Student: Which surface of the target, the phenol hydroxylase P5 protein from Mycobacteriaceae, does this antibody Fv cover?

Tutor: An arginine-rich patch made of a short helix and the neighboring strands and loops.

Student: Here is the target: MLADKHSITVEPSGIELEVHDGETIMGAALRAGYRWPSLCGGDGTCSICWVEVLSGGRRLSEAGPAERDTLELVPALVRRTRVVRLACQARVQGDVRVRKTGVKPRTSGVSEAPD

And the starting binder: VH: EVQLVESGGGLVQPGGSLRLSCAASGFEFEDHLMNWVRQAPGKGLEWVGEIDARNNGGTTHYAESVKGRFTISRDDSKNSLYLQMNSLKTEDTAVYYCARPGRYRLDDEDDDDFDEPWGQGTTVTVSS VL: DIVMTQTPLSLSVTPGQPASISCKSSQSLLFDGKRNPLNWVLQKPGQSPQRLIYEASNRASGVPDRFSGSGSGTDFTLKISRVEAEDVGVYYCMQFTSPPTFGQGTKLEIK

The predicted pose of the binder on its target:
Amino acid sequence: MLADKHSITVEPSGIELEVHDGETIMGAALRAGYRWPSLCGGDGTCSICWVEVLSGGRRLSEAGPAERDTLELVPALVRRTRVVRLACQARVQGDVRVRKTGVKPRTSGVSEAPD
Amino acid sequence: EVQLVESGGGLVQPGGSLRLSCAASGFEFEDHLMNWVRQAPGKGLEWVGEIDARNNGGTTHYAESVKGRFTISRDDSKNSLYLQMNSLKTEDTAVYYCARPGRYRLDDEDDDDFDEPWGQGTTVTVSS
Amino acid sequence: DIVMTQTPLSLSVTPGQPASISCKSSQSLLFDGKRNPLNWVLQKPGQSPQRLIYEASNRASGVPDRFSGSGSGTDFTLKISRVEAEDVGVYYCMQFTSPPTFGQGTKLEIK
Repeated sequence: MLADKHSITVEPSGIELEVHDGETIMGAALRAGYRWPSLCGGDGTCSICWVEVLSGGRRLSEAGPAERDTLELVPALVRRTRVVRLACQARVQGDVRVRKTGVKPRTSGVSEAPD
Repeated sequence: EVQLVESGGGLVQPGGSLRLSCAASGFEFEDHLMNWVRQAPGKGLEWVGEIDARNNGGTTHYAESVKGRFTISRDDSKNSLYLQMNSLKTEDTAVYYCARPGRYRLDDEDDDDFDEPWGQGTTVTVSS
Repeated sequence: DIVMTQTPLSLSVTPGQPASISCKSSQSLLFDGKRNPLNWVLQKPGQSPQRLIYEASNRASGVPDRFSGSGSGTDFTLKISRVEAEDVGVYYCMQFTSPPTFGQGTKLEIK
């Protein structure tokens, strides 16, 4: 079992993220300096971090019962026509493409102290 | 290119069974909900049922006219969709299509047109 | 299940003339106060169905601009501004808010 590097492509932004072993989609984004829409801080109890899987769904960890229950908060019409996962729970096991708006570089840390 | 190819149709007597297959290529099959739709001779399109992506629980739903007699399954390792038809009736005579349904577009997807491919169909005839 | 009712069930149209097809749903299809998960598909003779319009009013890729869809809630219309010979076939409306259902179809023929 090799510790391979994987990538996440986030659409529509075009963000490319490198994944370290065992990271969730959201975890990789946060480590790379992005903010990810979330309310519950990544503990899987709200659906705000949900993401559509555009490709590579078999290369994500299987959703447990708690994640499946939380995903029911995503409107049924949306779920029926998409594969959805919680970005804070889905661990990346190979290259994936996902759709999530609102993933942006953290903007609050650019100020430098004078001198 | 996205392709869906049905097979397994044929002539069968009432009460018989038949299994249809749909081979998918050109897209990540495992990530998509799939439909079966049929069309009786000289009639319109009728939804038969669906199977969700495994990552959405792989749940199935069926039209009332086939519930309890038909079973939809998928084998993601073979990119294949199946329809097992049991206790066939003459009313089940139709061309059977597999299809990847379109999706409901969110507000922030103004330019995202998600294709809805259909297969060529396979003919099932249930006749004494 | 949501019943989709098309009218007319058959049209004969002189080439170059307009055509209009109505589709009515037994329940409102309106989602989120704005959009309707309703598609129009065309089945040309001897072919599989192909999508023309998605979400009531958006033309699918490659569909000529003589096709347009309109409507919301329970009443939807497909219009062809100038019918051409290649437009022959059966037109279906389809909803996907619940188990998908189709209208009965409208057969378009050239007069």

Tutor: Numbering runs sequentially along each chain. Binder residues are marked heavy or light; all others are the target's. Every structure and binding effect here comes from computation, not experiment.

Student: Heavy Gly102 only grazes Thr81. How does heavy Gly102Leu change binding?

Tutor: It leaves predicted binding about as is. Leucine also just grazes Thr81. Elsewhere, heavy Glu28 and heavy Asp31 gain contacts while heavy Asn55 and heavy Asn56 lose hydrogen bonds, perhaps an even trade. The start remains the current lead.

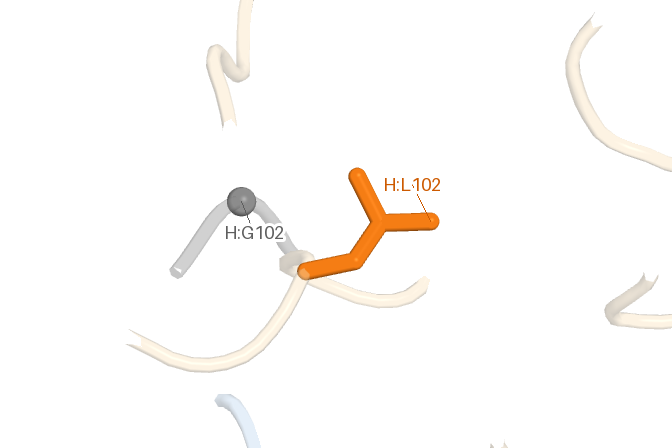
Heavy Gly102Leu, with old in gray and new in orange; target residues, blue in close-ups, are too distant to appear. Each close-up shows one of several predicted models, with close polar atoms joined by dashes; the text counts only contacts that most of the models share.

Student: Heavy Asp112 brushes Arg99. How would you describe the impact of heavy Asp112Thr?

Tutor: Negligible, the prediction says. Threonine makes no lasting contact, which suggests that touch matters little.

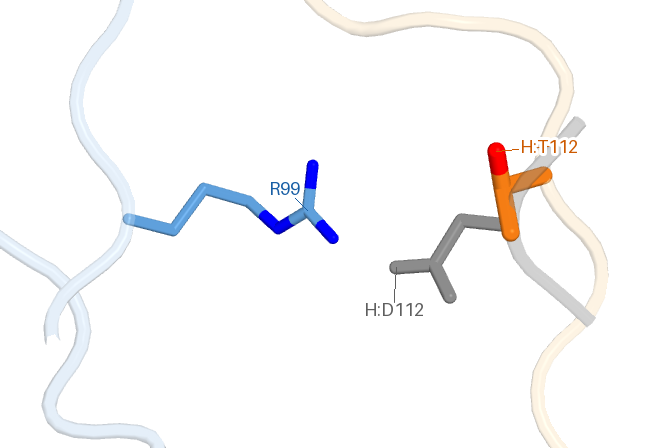
Heavy Asp112Thr with target Arg99.

Student: Heavy Asn56 hydrogen-bonds to the backbone of Arg79, Arg82 and Val84. Heavy Arg103 forms a salt bridge with Glu52 and lies against Thr81 and Arg82. Does heavy Asn56Trp + heavy Arg103Thr bind more tightly than the current lead?

Tutor: No, less tightly, as modelled. Its placement is uncertain, so its contacts are unknown. Both mutations remove polar groups the interface uses, but neither can be singled out.

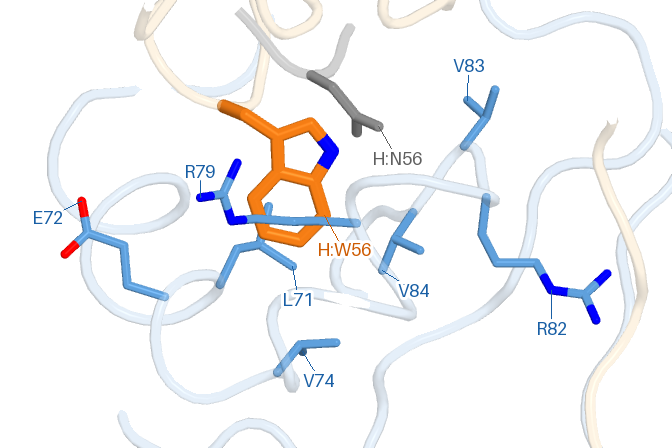
Heavy Asn56Trp with target residues including Arg79, Arg82 and Val84.

Student: Is heavy Arg103Ser alone, replacing that partner of Glu52, better, worse or the same?

Tutor: Predicted to be far worse. No reliable pose emerges, but serine is short and neutral, so it probably forfeits both the salt bridge and the packing.

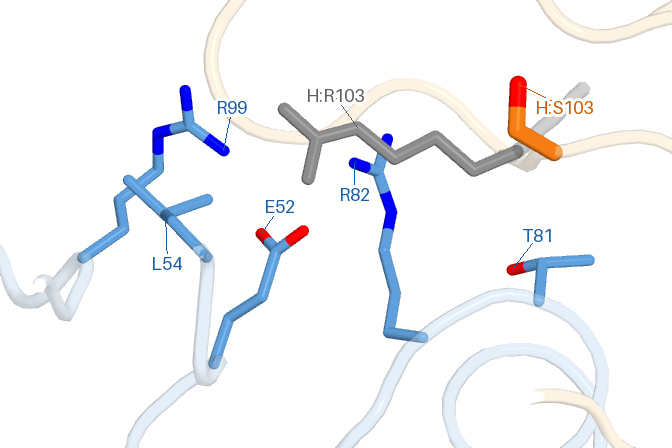
Heavy Arg103Ser near target Glu52, Thr81 and Arg82.

Student: Heavy Glu50 forms a salt bridge with Arg80. Would heavy Glu50Asp + heavy Arg103Phe, altering both bridging residues, lose grip?

Tutor: Yes, its predicted grip loosens greatly, and its pose is unresolved. Aspartate may fall short of Arg80, and phenylalanine offers Glu52 no charge, but this step cannot separate the two effects.

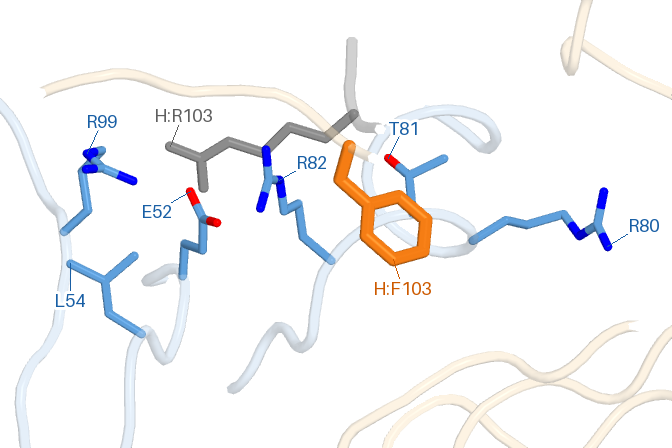
Heavy Arg103Phe near target Glu52, Arg80 and Arg82.

Student: Heavy Glu28 rests against Ser55. What does heavy Glu28Trp do to binding?

Tutor: Computed binding stays about the same. Tryptophan also rests on Ser55, while heavy Arg103 loses its packing with Arg82. The Ser55 contact apparently needs no charge and gains little from bulk.

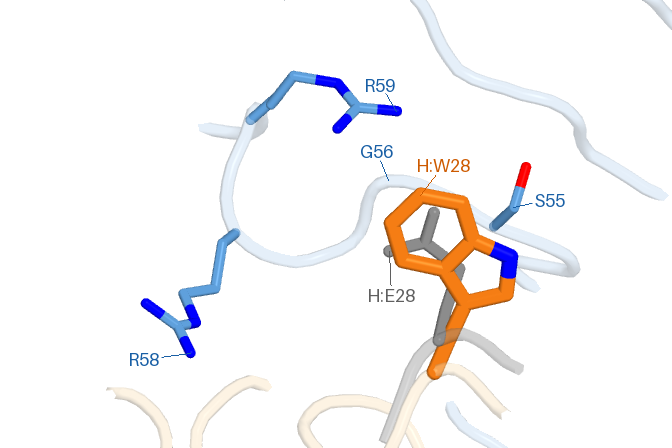
Heavy Glu28Trp near target Ser55, Gly56 and Arg58.

Student: Heavy Glu109 bridges to Arg82 and Arg99, close to the like-charged Glu52. What is the impact of heavy Glu109Asp?

Tutor: Negative, by prediction, with no dependable pose. Aspartate keeps the charge but is one carbon shorter, so reach probably matters between these arginines.

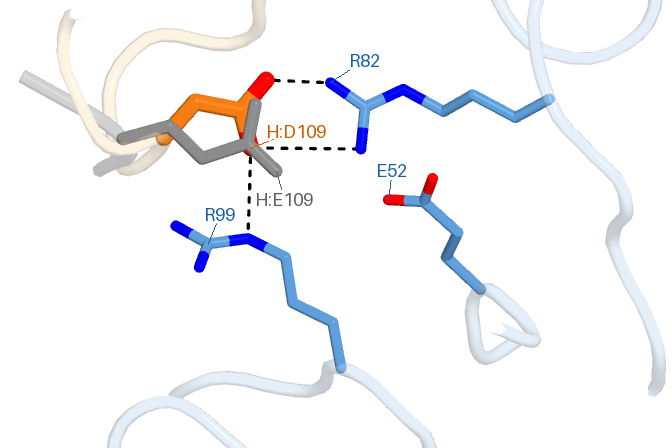
Heavy Glu109Asp with target Glu52, Arg82 and Arg99.

Student: Light Pro99 has no stable contact with the target. Does light Pro99Leu bind more tightly?

Tutor: Yes, it is predicted to, and it becomes the current lead. Leucine just reaches Arg80. So faint a contact explains little; replacing rigid proline may also let the loop settle differently.

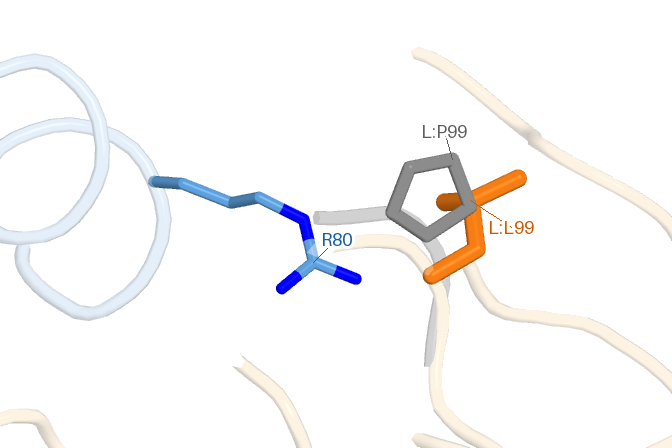
Light Pro99Leu with target Arg80.

Student: In this lead, heavy Asp31 touches Ser55 and hydrogen-bonds to the Gly56 backbone. Is heavy Asp31Glu better, worse or the same?

Tutor: Better, as computed, and it joins the current lead. Glutamate keeps both contacts and also bonds to the Gly57 backbone. Its extra length probably helps it reach along this loop, where glycines leave the backbone accessible.

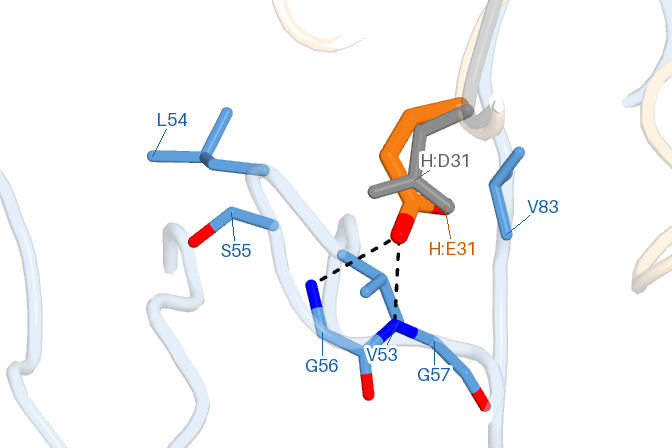
Heavy Asp31Glu near target Ser55, Gly56 and Gly57.

Student: Heavy Arg103 still pairs with Glu52 and leans on Thr81 and Arg82. Would heavy Arg103Ser lose grip in this new background?

Tutor: Yes, its modelled grip loosens sharply, again without a trustworthy pose. The gains elsewhere apparently cannot make up for this arginine.

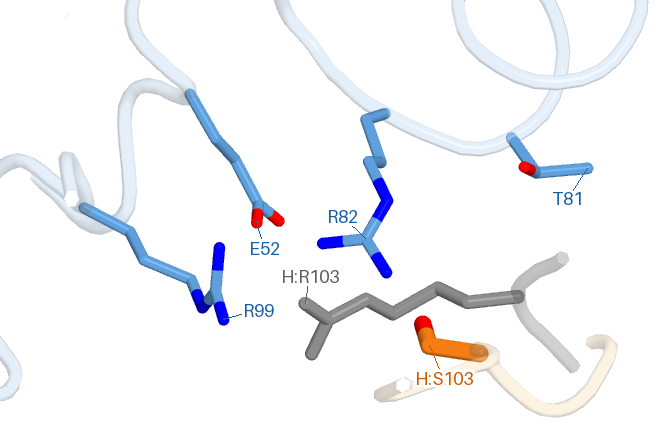
Heavy Arg103Ser laid onto the earlier design's pose, with target Glu52, Thr81, Arg82 and Arg99.

Student: Light Ser98 and light Leu99 both skim Arg80. How does light Ser98Asp + light Leu99Glu change binding?

Tutor: It severely erodes predicted binding. The aspartate's backbone bonds to Arg80 and the glutamate skims it, but neither forms a salt bridge. Heavy Tyr104 loses its backbone bond to Thr81, and heavy Asp108 its bridge to Arg99. Arg80 already pairs with heavy Glu50, so more acids may simply crowd in negative charge. Either mutation could be responsible.

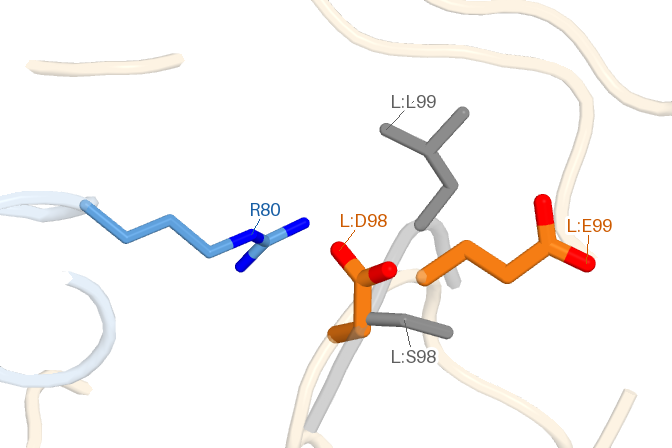
Light Ser98Asp + light Leu99Glu with target Arg80.

Student: Heavy Asn55 sits against Gly57. How would you describe the impact of heavy Asn55Arg?

Tutor: Strongly negative in the prediction. The pose is too uncertain to read, but a long, positive side chain may be crowded here or repelled by nearby Arg58 and Arg85.

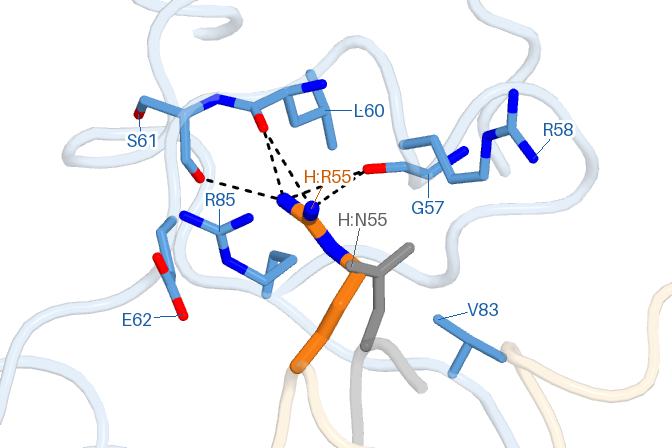
Heavy Asn55Arg near target Gly57, Arg58, Val83 and Arg85.

Student: Light Leu99 has only that glancing contact with Arg80. Does light Leu99Ile bind more tightly?

Tutor: No, it is expected to bind less tightly. Isoleucine meets Arg80 just as faintly, and heavy Arg103 loses its packing with Thr81. Branching next to the backbone may suit the loop less, though the local contacts do not show why.

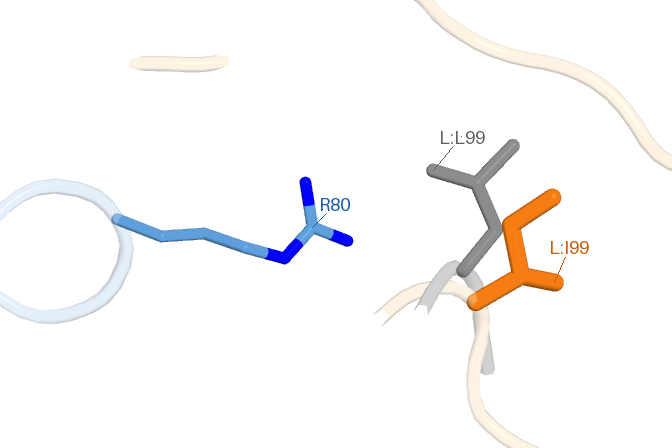
Light Leu99Ile with target Arg80.

Student: Is heavy Glu50Val, replacing the salt-bridge partner of Arg80, better, worse or the same?

Tutor: Far worse, as modelled. Valine makes no persistent contact, and heavy Arg103 slips off Thr81. The backbone of light Thr97 picks up a hydrogen bond to Arg80, probably a poor substitute for a charged partner.

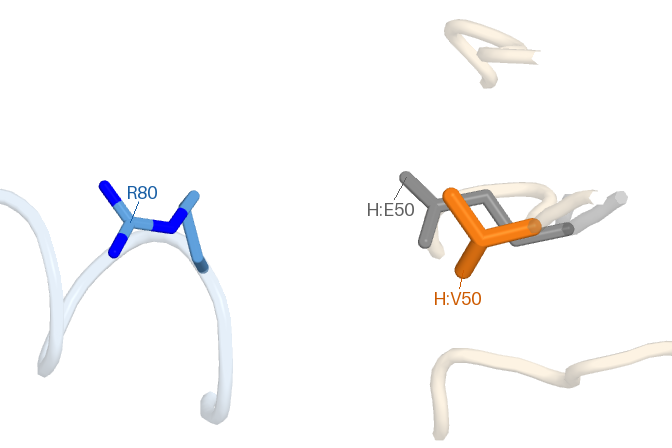
Heavy Glu50Val with target Arg80.

Student: Heavy Asn55 lies against Gly57, and heavy Gly102 grazes Thr81. Would heavy Asn55Gly + heavy Gly102Thr lose grip?

Tutor: No, its predicted grip tightens, and both mutations enter the current lead. The new glycine brushes Val83, threonine grazes Thr81, and heavy Asp108 gains a backbone hydrogen bond to Arg99. With such slight direct contacts, the loops may simply sit better. Neither mutation is tested alone, so the credit belongs to the pair.

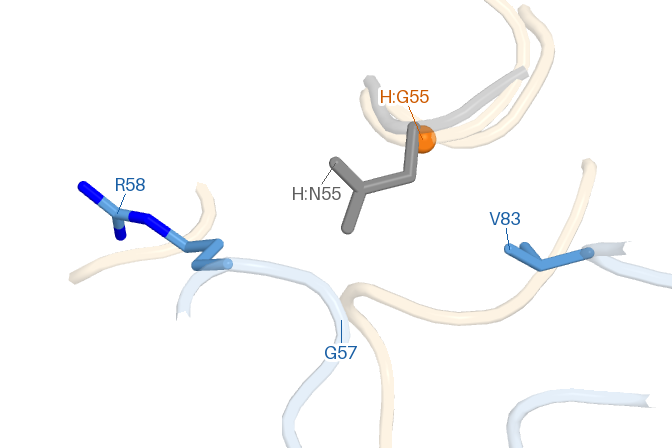
Heavy Asn55Gly with target Gly57, Arg58 and Val83.

Student: Heavy Arg103 retains its Glu52 bridge and its packing, while light Phe96 lightly touches Leu77 and Arg80. How does heavy Arg103Tyr + light Phe96Pro change binding?

Tutor: It erodes computed binding. Proline settles against Leu77 and bonds to Arg80 through its backbone, but tyrosine keeps only the Thr81 contact. Heavy Tyr104 rearranges its bonds, and heavy Asp108 loses its bridge and backbone bond to Arg99. The lost salt bridges plausibly outweigh the gains, though the two mutations are not separated.

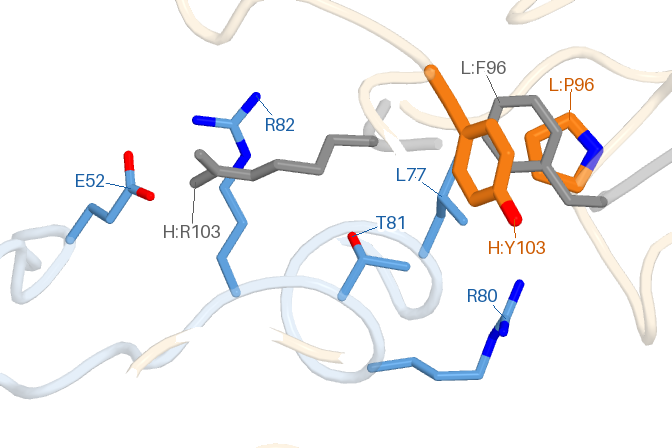
Heavy Arg103Tyr + light Phe96Pro near target Glu52, Leu77, Arg80 and Thr81.

Student: Which design ranks highest overall?

Tutor: The one carrying heavy Asp31Glu + heavy Asn55Gly + heavy Gly102Thr + light Pro99Leu. It is predicted to bind far better than the start, with a confidently modelled interface. Its sequence is: VH: EVQLVESGGGLVQPGGSLRLSCAASGFEFEEHLMNWVRQAPGKGLEWVGEIDARGNGGTTHYAESVKGRFTISRDDSKNSLYLQMNSLKTEDTAVYYCARPTRYRLDDEDDDDFDEPWGQGTTVTVSS VL: DIVMTQTPLSLSVTPGQPASISCKSSQSLLFDGKRNPLNWVLQKPGQSPQRLIYEASNRASGVPDRFSGSGSGTDFTLKISRVEAEDVGVYYCMQFTSLPTFGQGTKLEIK

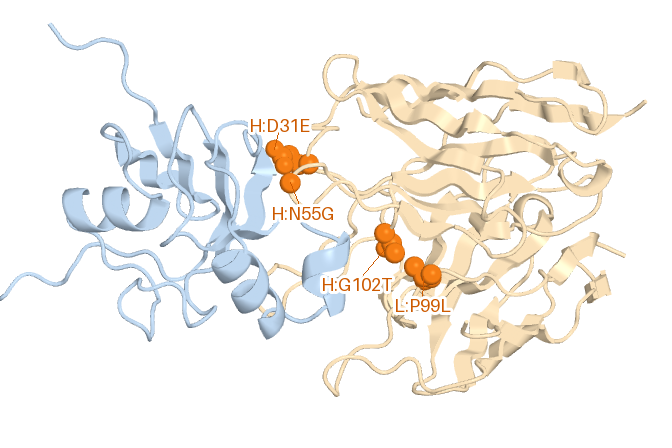
The final complex, target pale blue and binder pale orange, with side chains that differ from the start as orange spheres.

Student: What does this target want from a binder?

Tutor: The predictions favor well-placed charges with enough reach: heavy Glu50 for Arg80, heavy Glu109 for Arg82 and Arg99, and heavy Arg103 for Glu52, with heavy Asp108 also engaging Arg99. Heavy Tyr104, heavy Leu106, light Phe31 and light Pro37 cover the nonpolar surface of Trp50, Leu77 and Val78, although no step tests them. Exposed target backbone takes hydrogen bonds from heavy Asn56 and heavy Glu31. Leucine is favored at light 99, as is glycine at heavy 55 together with threonine at heavy 102, while heavy 28 and heavy 112 appear tolerant.

The predictions argue against replacing heavy Arg103, shortening or removing the bridging glutamates, putting arginine at heavy 55, or adding acids at both light 98 and light 99 merely because the target surface is positive.